# Nanobody mutations at the interface with CcdA

The starting design was a 118-residue nanobody modelled against cytochrome C biogenesis protein CcdA from Pseudomonadota, whose sequence here may represent a single domain.

Target: MKFIVIETTYPNLQQAKNLAEILLKNKFAACVQFQKIESTYVWEGKIENSHEILVSIKTISSFFDEIEKIIKKHHSYETPQIIATVINQGSKDYLEWVEKSLA

Starting nanobody: QVQLQESGGGLVQAGGSLRLSCAASGSISRSNGFGWYRQAPGKEREFVAAINRNGAGNYADSVKGRFTISRDNAKNTVYLQMNSLKPEDTAVYYCAVYRGHPGSVGYWGQGTQVTVSS

This is the structural model for those sequences.
Amino acid sequence: MKFIVIETTYPNLQQAKNLAEILLKNKFAACVQFQKIESTYVWEGKIENSHEILVSIKTISSFFDEIEKIIKKHHSYETPQIIATVINQGSKDYLEWVEKSLA
Amino acid sequence: QVQLQESGGGLVQAGGSLRLSCAASGSISRSNGFGWYRQAPGKEREFVAAINRNGAGNYADSVKGRFTISRDNAKNTVYLQMNSLKPEDTAVYYCAVYRGHPGSVGYWGQGTQVTVSS
């Protein structure tokens, strides 16, 4: 079992919060955090900028596949960002809380 | 390029219903997600609803249970059924097409006015 952070993005906070509600109700996430970000990328041959909401999901590796399915099922983007970073270390009390918050 | 044309706006009494339509033309895919946004005078444009290629809807809290987004892929048309309308729903409603990957709205429609009288 590994603690992980899963990241995805949404075009606005309301859509990001709707994902968070699903994940929290199913106990697939202990905590979901939001950040306003700027994204830069190539689209139709030009460098584009957009404002998005970065969603950070505190969870465990065994829930990655379920969370990926939920994100893809409800996401407005066809190919949303869905990546995981391993939490190498964390305070014991916090990681215990994360584990106790999950299904 | 993509062109979006909204229709179905108008004046309606509180408690009434309206159905907005958005016809999409140009380089558009069945895989694109669509959205509805609205902007009231003096306020920023806000998210109302979105629908993805699979038909799954996503709604702002203020419209959940009252509004329904749907799509007809054969007609490249997106709909917003608005029930139990309130004066607070008065706004210009904009159709949107999302990009196929990370980003935001790729194209906007011209907007259609919805006015809900009390």

Residues are numbered sequentially along each chain, without an antibody numbering scheme. All complexes were modelled, and all binding outcomes were predicted from them rather than measured.

The nanobody's CDR3 lay between the target's strand residues Tyr41, Trp43 and Glu52 and its loop around Tyr77. CDR1 and CDR2 reached the same loop at Glu78, while CDR2 and the framework also rested against the helix bearing target Gln14, Gln15 and Asn18. Each round introduced one nanobody mutation into the baseline, the best design up to that point.

## The CDR loops and their anchoring contacts

The first round changed Gly103 to Arg in CDR3, where the glycine backbone had hydrogen-bonded to target Glu52 and Tyr77. In silico, affinity declined relative to the baseline. The arginine packed against target Thr9, Tyr10, His75 and Pro80, but both hydrogen bonds disappeared, and the nanobody's His101 left target Tyr41 and Trp43. Accommodating a long side chain probably displaced the loop.

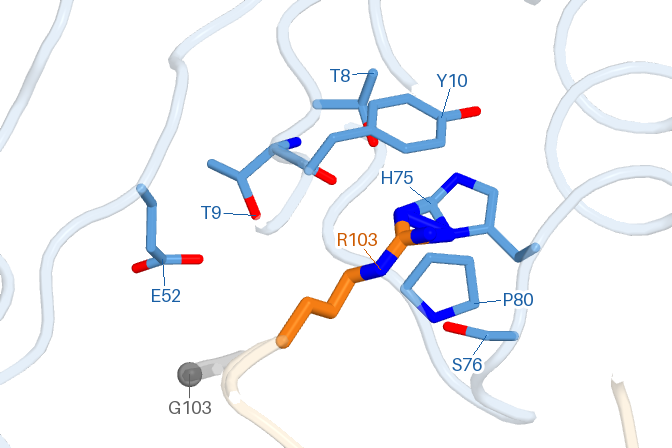
Gly103 to Arg near target Glu52, His75 and Pro80, with the old residue in gray, the new in orange and target residues in blue. Only one of the repeated predictions is pictured each time, with dashes for its possible hydrogen bonds; only those that persist from model to model count as bonds in the text.

In CDR1, Gly33, which only grazed target Ser76, was mutated to Lys. The predicted strength of binding shrank sharply. The variant could not be placed reliably on the target, so its contacts are unknown, though a long, charged side chain may simply have lacked room.

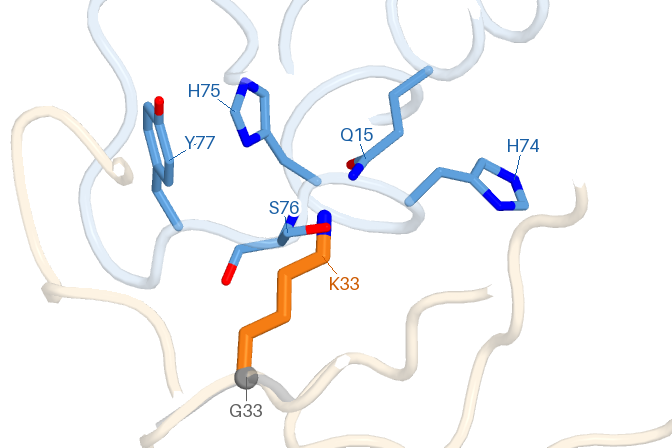
Gly33 to Lys, overlaid on the baseline pose, near target His75, Ser76 and Tyr77.

Gly103 to Asn returned to the CDR3 backbone that bonded with target Glu52 and Tyr77. The result was a worse predicted binder. The Tyr77 bond survived but the Glu52 bond did not, suggesting that even a modest polar side chain disturbed the backbone's fit.

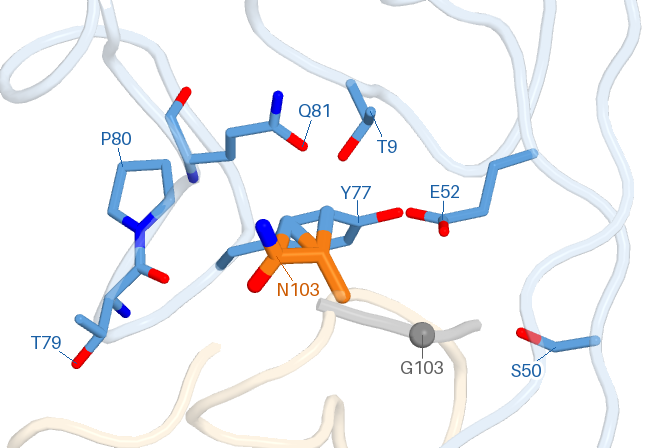
Gly103 to Asn beside target Glu52 and Tyr77.

Next came Tyr59 to His, at a CDR2 position whose backbone hydrogen-bonded to target Asn18. The computed verdict was detrimental. Histidine scarcely reached Asn18, and the nanobody lost hydrogen bonds from Lys64 to Asn18 and from the Asp61 backbone to target Gln14. The tyrosine side chain may have helped hold this stretch against the helix.

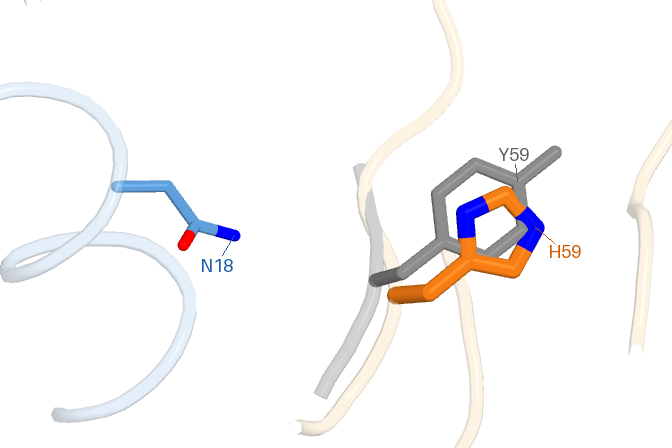
Tyr59 to His beside target Asn18.

Tyr98 to Lys replaced a CDR3 residue that packed against target Pro11 and Ser76 and hydrogen-bonded to Gln15. The mutation strongly disfavored binding in the model. No dependable pose emerged, but a flexible, charged chain would plausibly substitute poorly for a flat ring with a hydrogen-bonding hydroxyl.

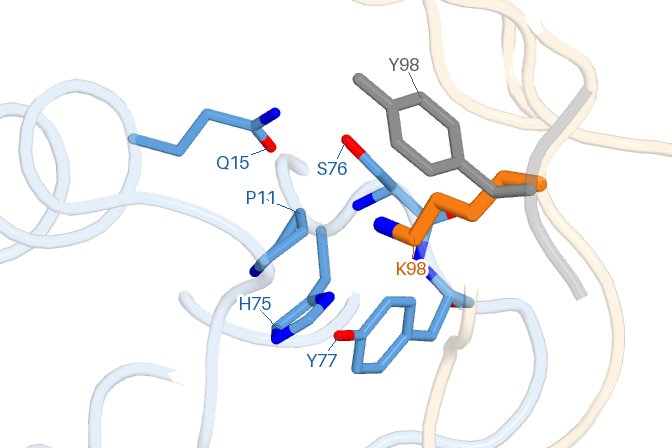
Tyr98 to Lys, overlaid on the baseline pose, near target Pro11, Gln15 and Ser76.

Asn52 to Gln lengthened a CDR2 side chain that hydrogen-bonded to the target backbone at Lys73 and His75. Computed affinity fell far below the baseline, and the variant's placement was uncertain. Since both residues carry an amide, the extra methylene perhaps pushed that group out of register with its partners.

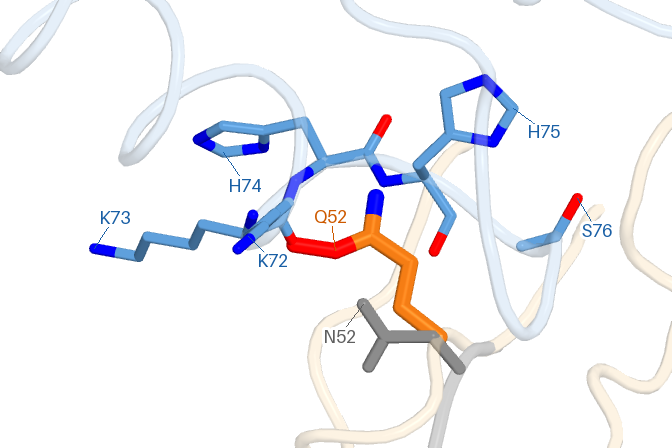
Asn52 to Gln near target Lys73 and His75.

## CDR3 and the target's strands

Arg99 of CDR3 packed against target Tyr41 and Trp43, hydrogen-bonded to Tyr41 and formed a salt bridge with Glu48. When it was changed to Asp, binding was predicted to weaken. The complex could not be modelled with confidence. Aspartate presumably lacked the reach to cover the aromatic rings and may also have been repelled by Glu48.

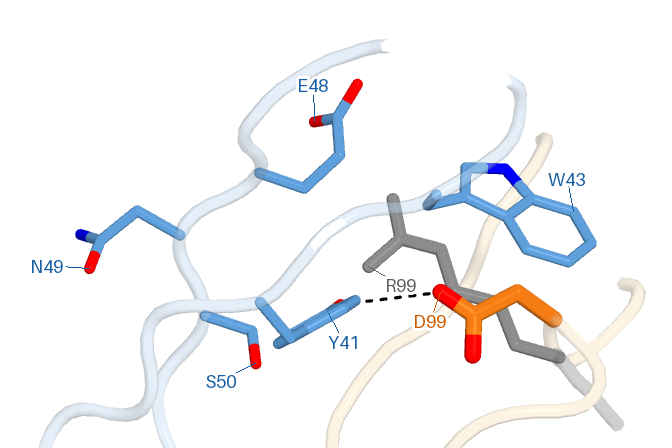
Arg99 to Asp near target Tyr41, Trp43 and Glu48.

Ser104 to Gly removed the side chain from a CDR3 residue that lightly brushed target Pro11, Tyr41, Ser50, His51 and Tyr77. This gave a much better predicted binder, which became the baseline. The Gly104 backbone took over the hydrogen bond to Tyr77 from its neighbor Gly103, which gained bonds to Tyr41 and Ser50. Consecutive glycines probably let the loop settle closer and present its backbone to the target.

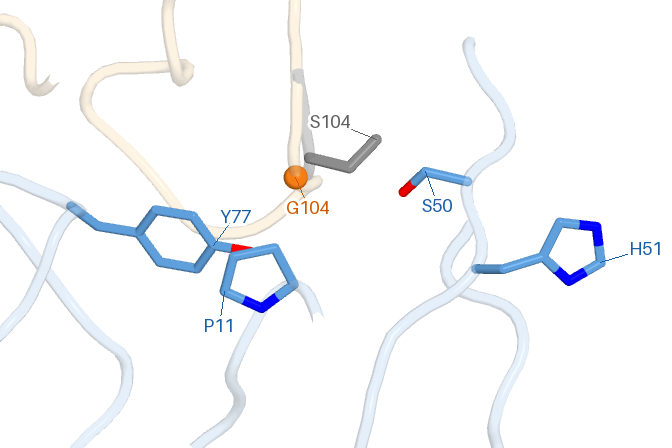
Ser104 to Gly among target Pro11, Ser50, His51 and Tyr77.

## The helical face and adjoining loop

With Gly104 in place, Asn58 in CDR2 was mutated to Met. The asparagine had packed against target Gln15 and Asn18 and hydrogen-bonded to the latter. The model judged the change detrimental. Methionine packed against Gln15 and His74 but left Asn18, and the backbone bonds from nanobody Tyr59 and Asp61 to the helix were lost. Added hydrophobic surface apparently could not replace the amide.

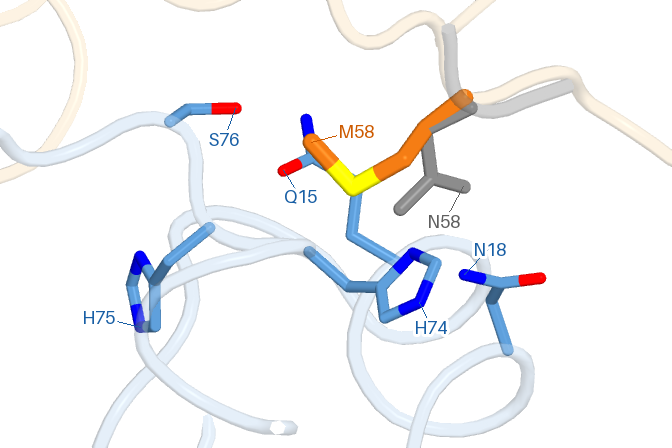
Asn58 to Met near target Gln15, Asn18 and His74.

Asn58 to Thr put a smaller polar residue at the same contact with target Gln15 and Asn18. This was predicted to disfavor binding. Threonine kept the packing but not the hydrogen bond, and the same neighboring backbone bonds disappeared. Both substitutions suggested that the asparagine's bond to Asn18 steadied a wider polar network.

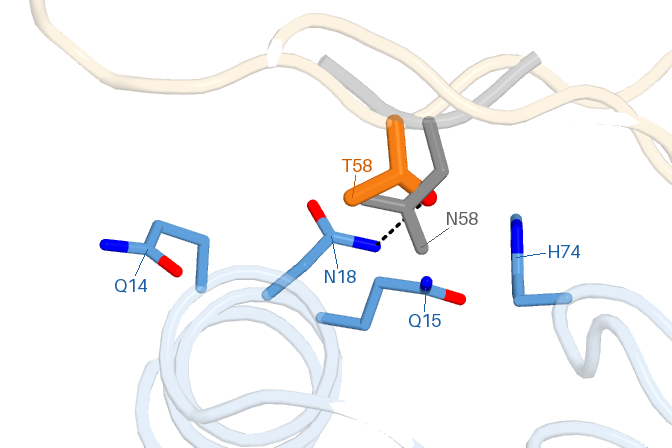
Asn58 to Thr beside target Gln15 and Asn18.

Tyr98 to Trp enlarged the CDR3 ring that now packed against target Pro11, Ser76 and Tyr77 and hydrogen-bonded to Gln15. In silico, affinity dropped steeply. Tryptophan retained the packing but lost the Gln15 bond, and the nanobody's Gly100 lost its backbone pairing with target Glu78. Taken with the lysine result, this implied a need for tyrosine's particular size and hydroxyl.

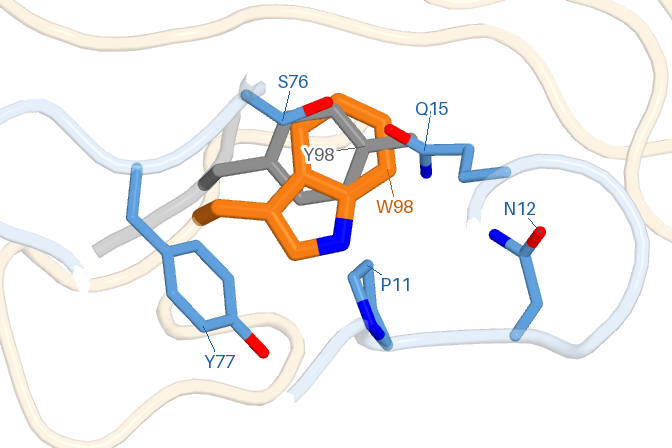
Tyr98 to Trp among target Pro11, Gln15, Ser76 and Tyr77.

Gly33 to Pro revisited the CDR1 position in slight contact with target Ser76. The expected strength of binding shrank greatly. Proline packed against Ser76 and Tyr77, but the nanobody's Ser31 stopped packing on target Glu78 and its Asn52 lost the bond to His75. As with lysine, added bulk here probably crowded the target loop.

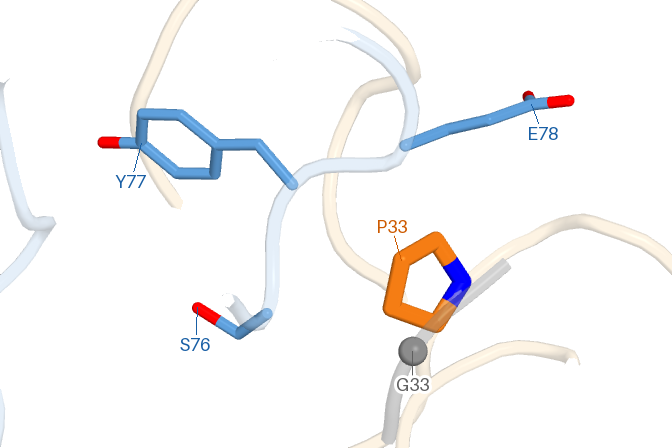
Gly33 to Pro beside target Ser76, Tyr77 and Glu78.

## The CDR3 turn and its approach

Gly103, whose backbone now hydrogen-bonded to target Tyr41, Ser50 and Glu52, was changed to Ala. The variant was a far worse predicted binder. Alanine packed against Tyr41 and kept only that hydrogen bond, while the adjacent Pro102 lost its packing on target Tyr77, Pro80 and Gln81. Even a methyl group seemed incompatible with the turn, consistent with the arginine and asparagine results.

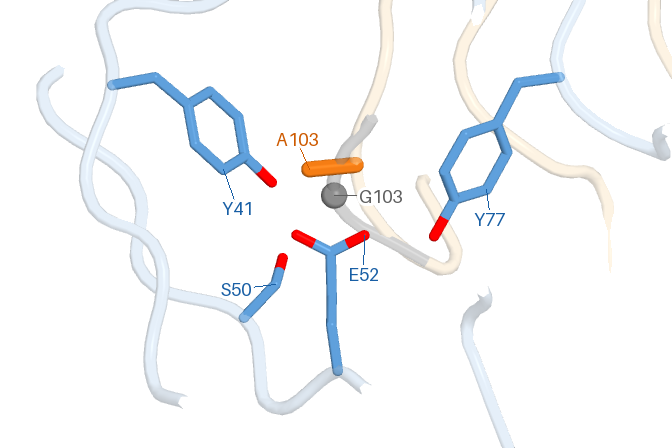
Gly103 to Ala near target Tyr41, Ser50 and Glu52.

Arg99 to Val shortened the CDR3 side chain that, in this baseline, covered target Tyr41 and Trp43 and hydrogen-bonded to Tyr41. The computed effect was strongly detrimental. Valine reached only Trp43, and nanobody Gly100 lost its pairing with target Glu78. Because this baseline lacked the Glu48 salt bridge, reach and hydrogen bonding offered the likelier explanation common to valine and aspartate.

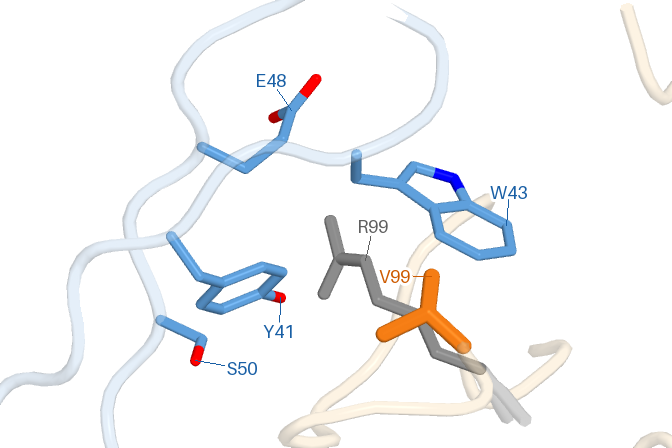
Arg99 to Val beside target Tyr41 and Trp43.

Gly104 to Tyr added a ring where the CDR3 backbone hydrogen-bonded to target Tyr77. The mutation was predicted to disfavor binding markedly. Tyrosine packed against Pro11 and Tyr77, and its backbone bonded to Ser50 instead, but nanobody Gly100 and Pro102 lost contacts with the target loop. As serine had also fared worse than glycine, a side chain here probably hindered the turn from seating.

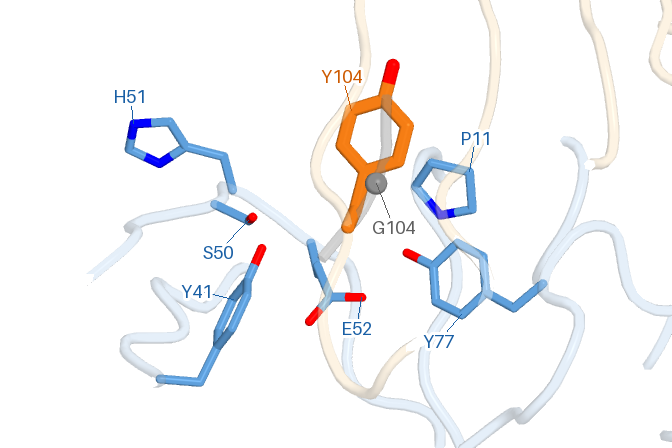
Gly104 to Tyr among target Pro11, Ser50 and Tyr77.

## Side chains at the CDR2 and CDR3 tips

Ala56 in CDR2, which made only glancing contact with target Lys73 and His74, was mutated to Val. Modelled affinity improved over the baseline, and the mutation was carried forward. Valine packed against His74, and the nanobody's Asn54 gained a hydrogen bond to the Lys73 backbone. The branched side chain probably filled a small gap at the helix end.

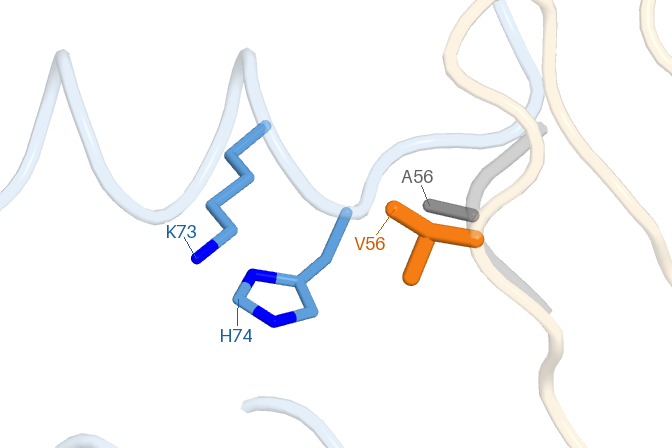
Ala56 to Val beside target Lys73 and His74.

Pro102 to Met replaced a CDR3 residue that packed against target Tyr77, Pro80 and Gln81. The predicted strength of binding grew, and the mutation was kept. Methionine packed against Tyr41 instead, the nanobody's His101 moved from target Tyr41 and Trp43 to Thr79, and Gly103 regained its bond to Tyr77. Removing proline's constraint may have eased the turn, although contacts were both gained and lost and do not fully explain the result.

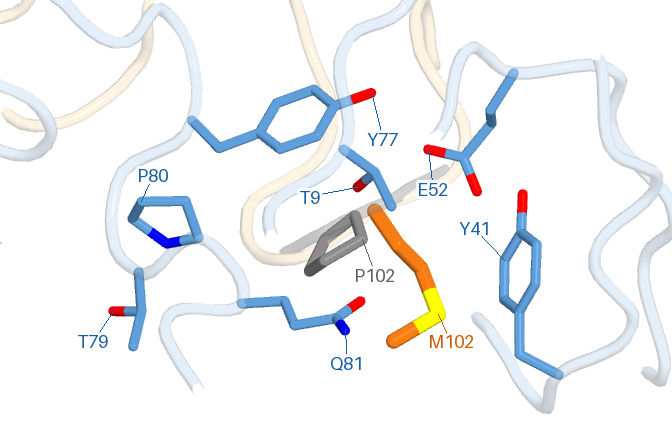
Pro102 to Met near target Tyr41, Tyr77, Pro80 and Gln81.

## The resulting interface

The best design combined Ser104 to Gly, Ala56 to Val and Pro102 to Met. It was predicted to bind far better than the starting nanobody, with a confidently modelled interface.

Its sequence was: QVQLQESGGGLVQAGGSLRLSCAASGSISRSNGFGWYRQAPGKEREFVAAINRNGVGNYADSVKGRFTISRDNAKNTVYLQMNSLKPEDTAVYYCAVYRGHMGGVGYWGQGTQVTVSS

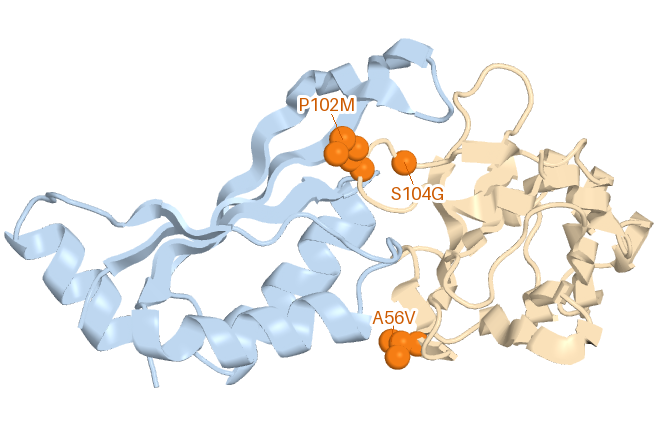
The complete complex, with the target in pale blue, the nanobody in pale orange and the mutated side chains as orange spheres.

The predictions favored a nanobody whose CDR3 met target Ser50, Glu52 and Tyr77 through its backbone, with glycines at 103 and 104, and they also favored glycine at 33. The main side-chain anchors were Tyr98, with its ring on the target's loops and a hydrogen bond to Gln15, and the long Arg99 across target Tyr41 and Trp43. In CDR2, the models preferred short amides at 52 and 58, bonding to the target's Lys73 and His75 backbone and to Asn18, respectively, supported by tyrosine at 59. Hydrophobic side chains were favored at 56, against target His74, and at 102, against Tyr41. The predictions argued against adding bulk at the three glycines, resizing the anchors or trading hydrogen bonds for extra packing.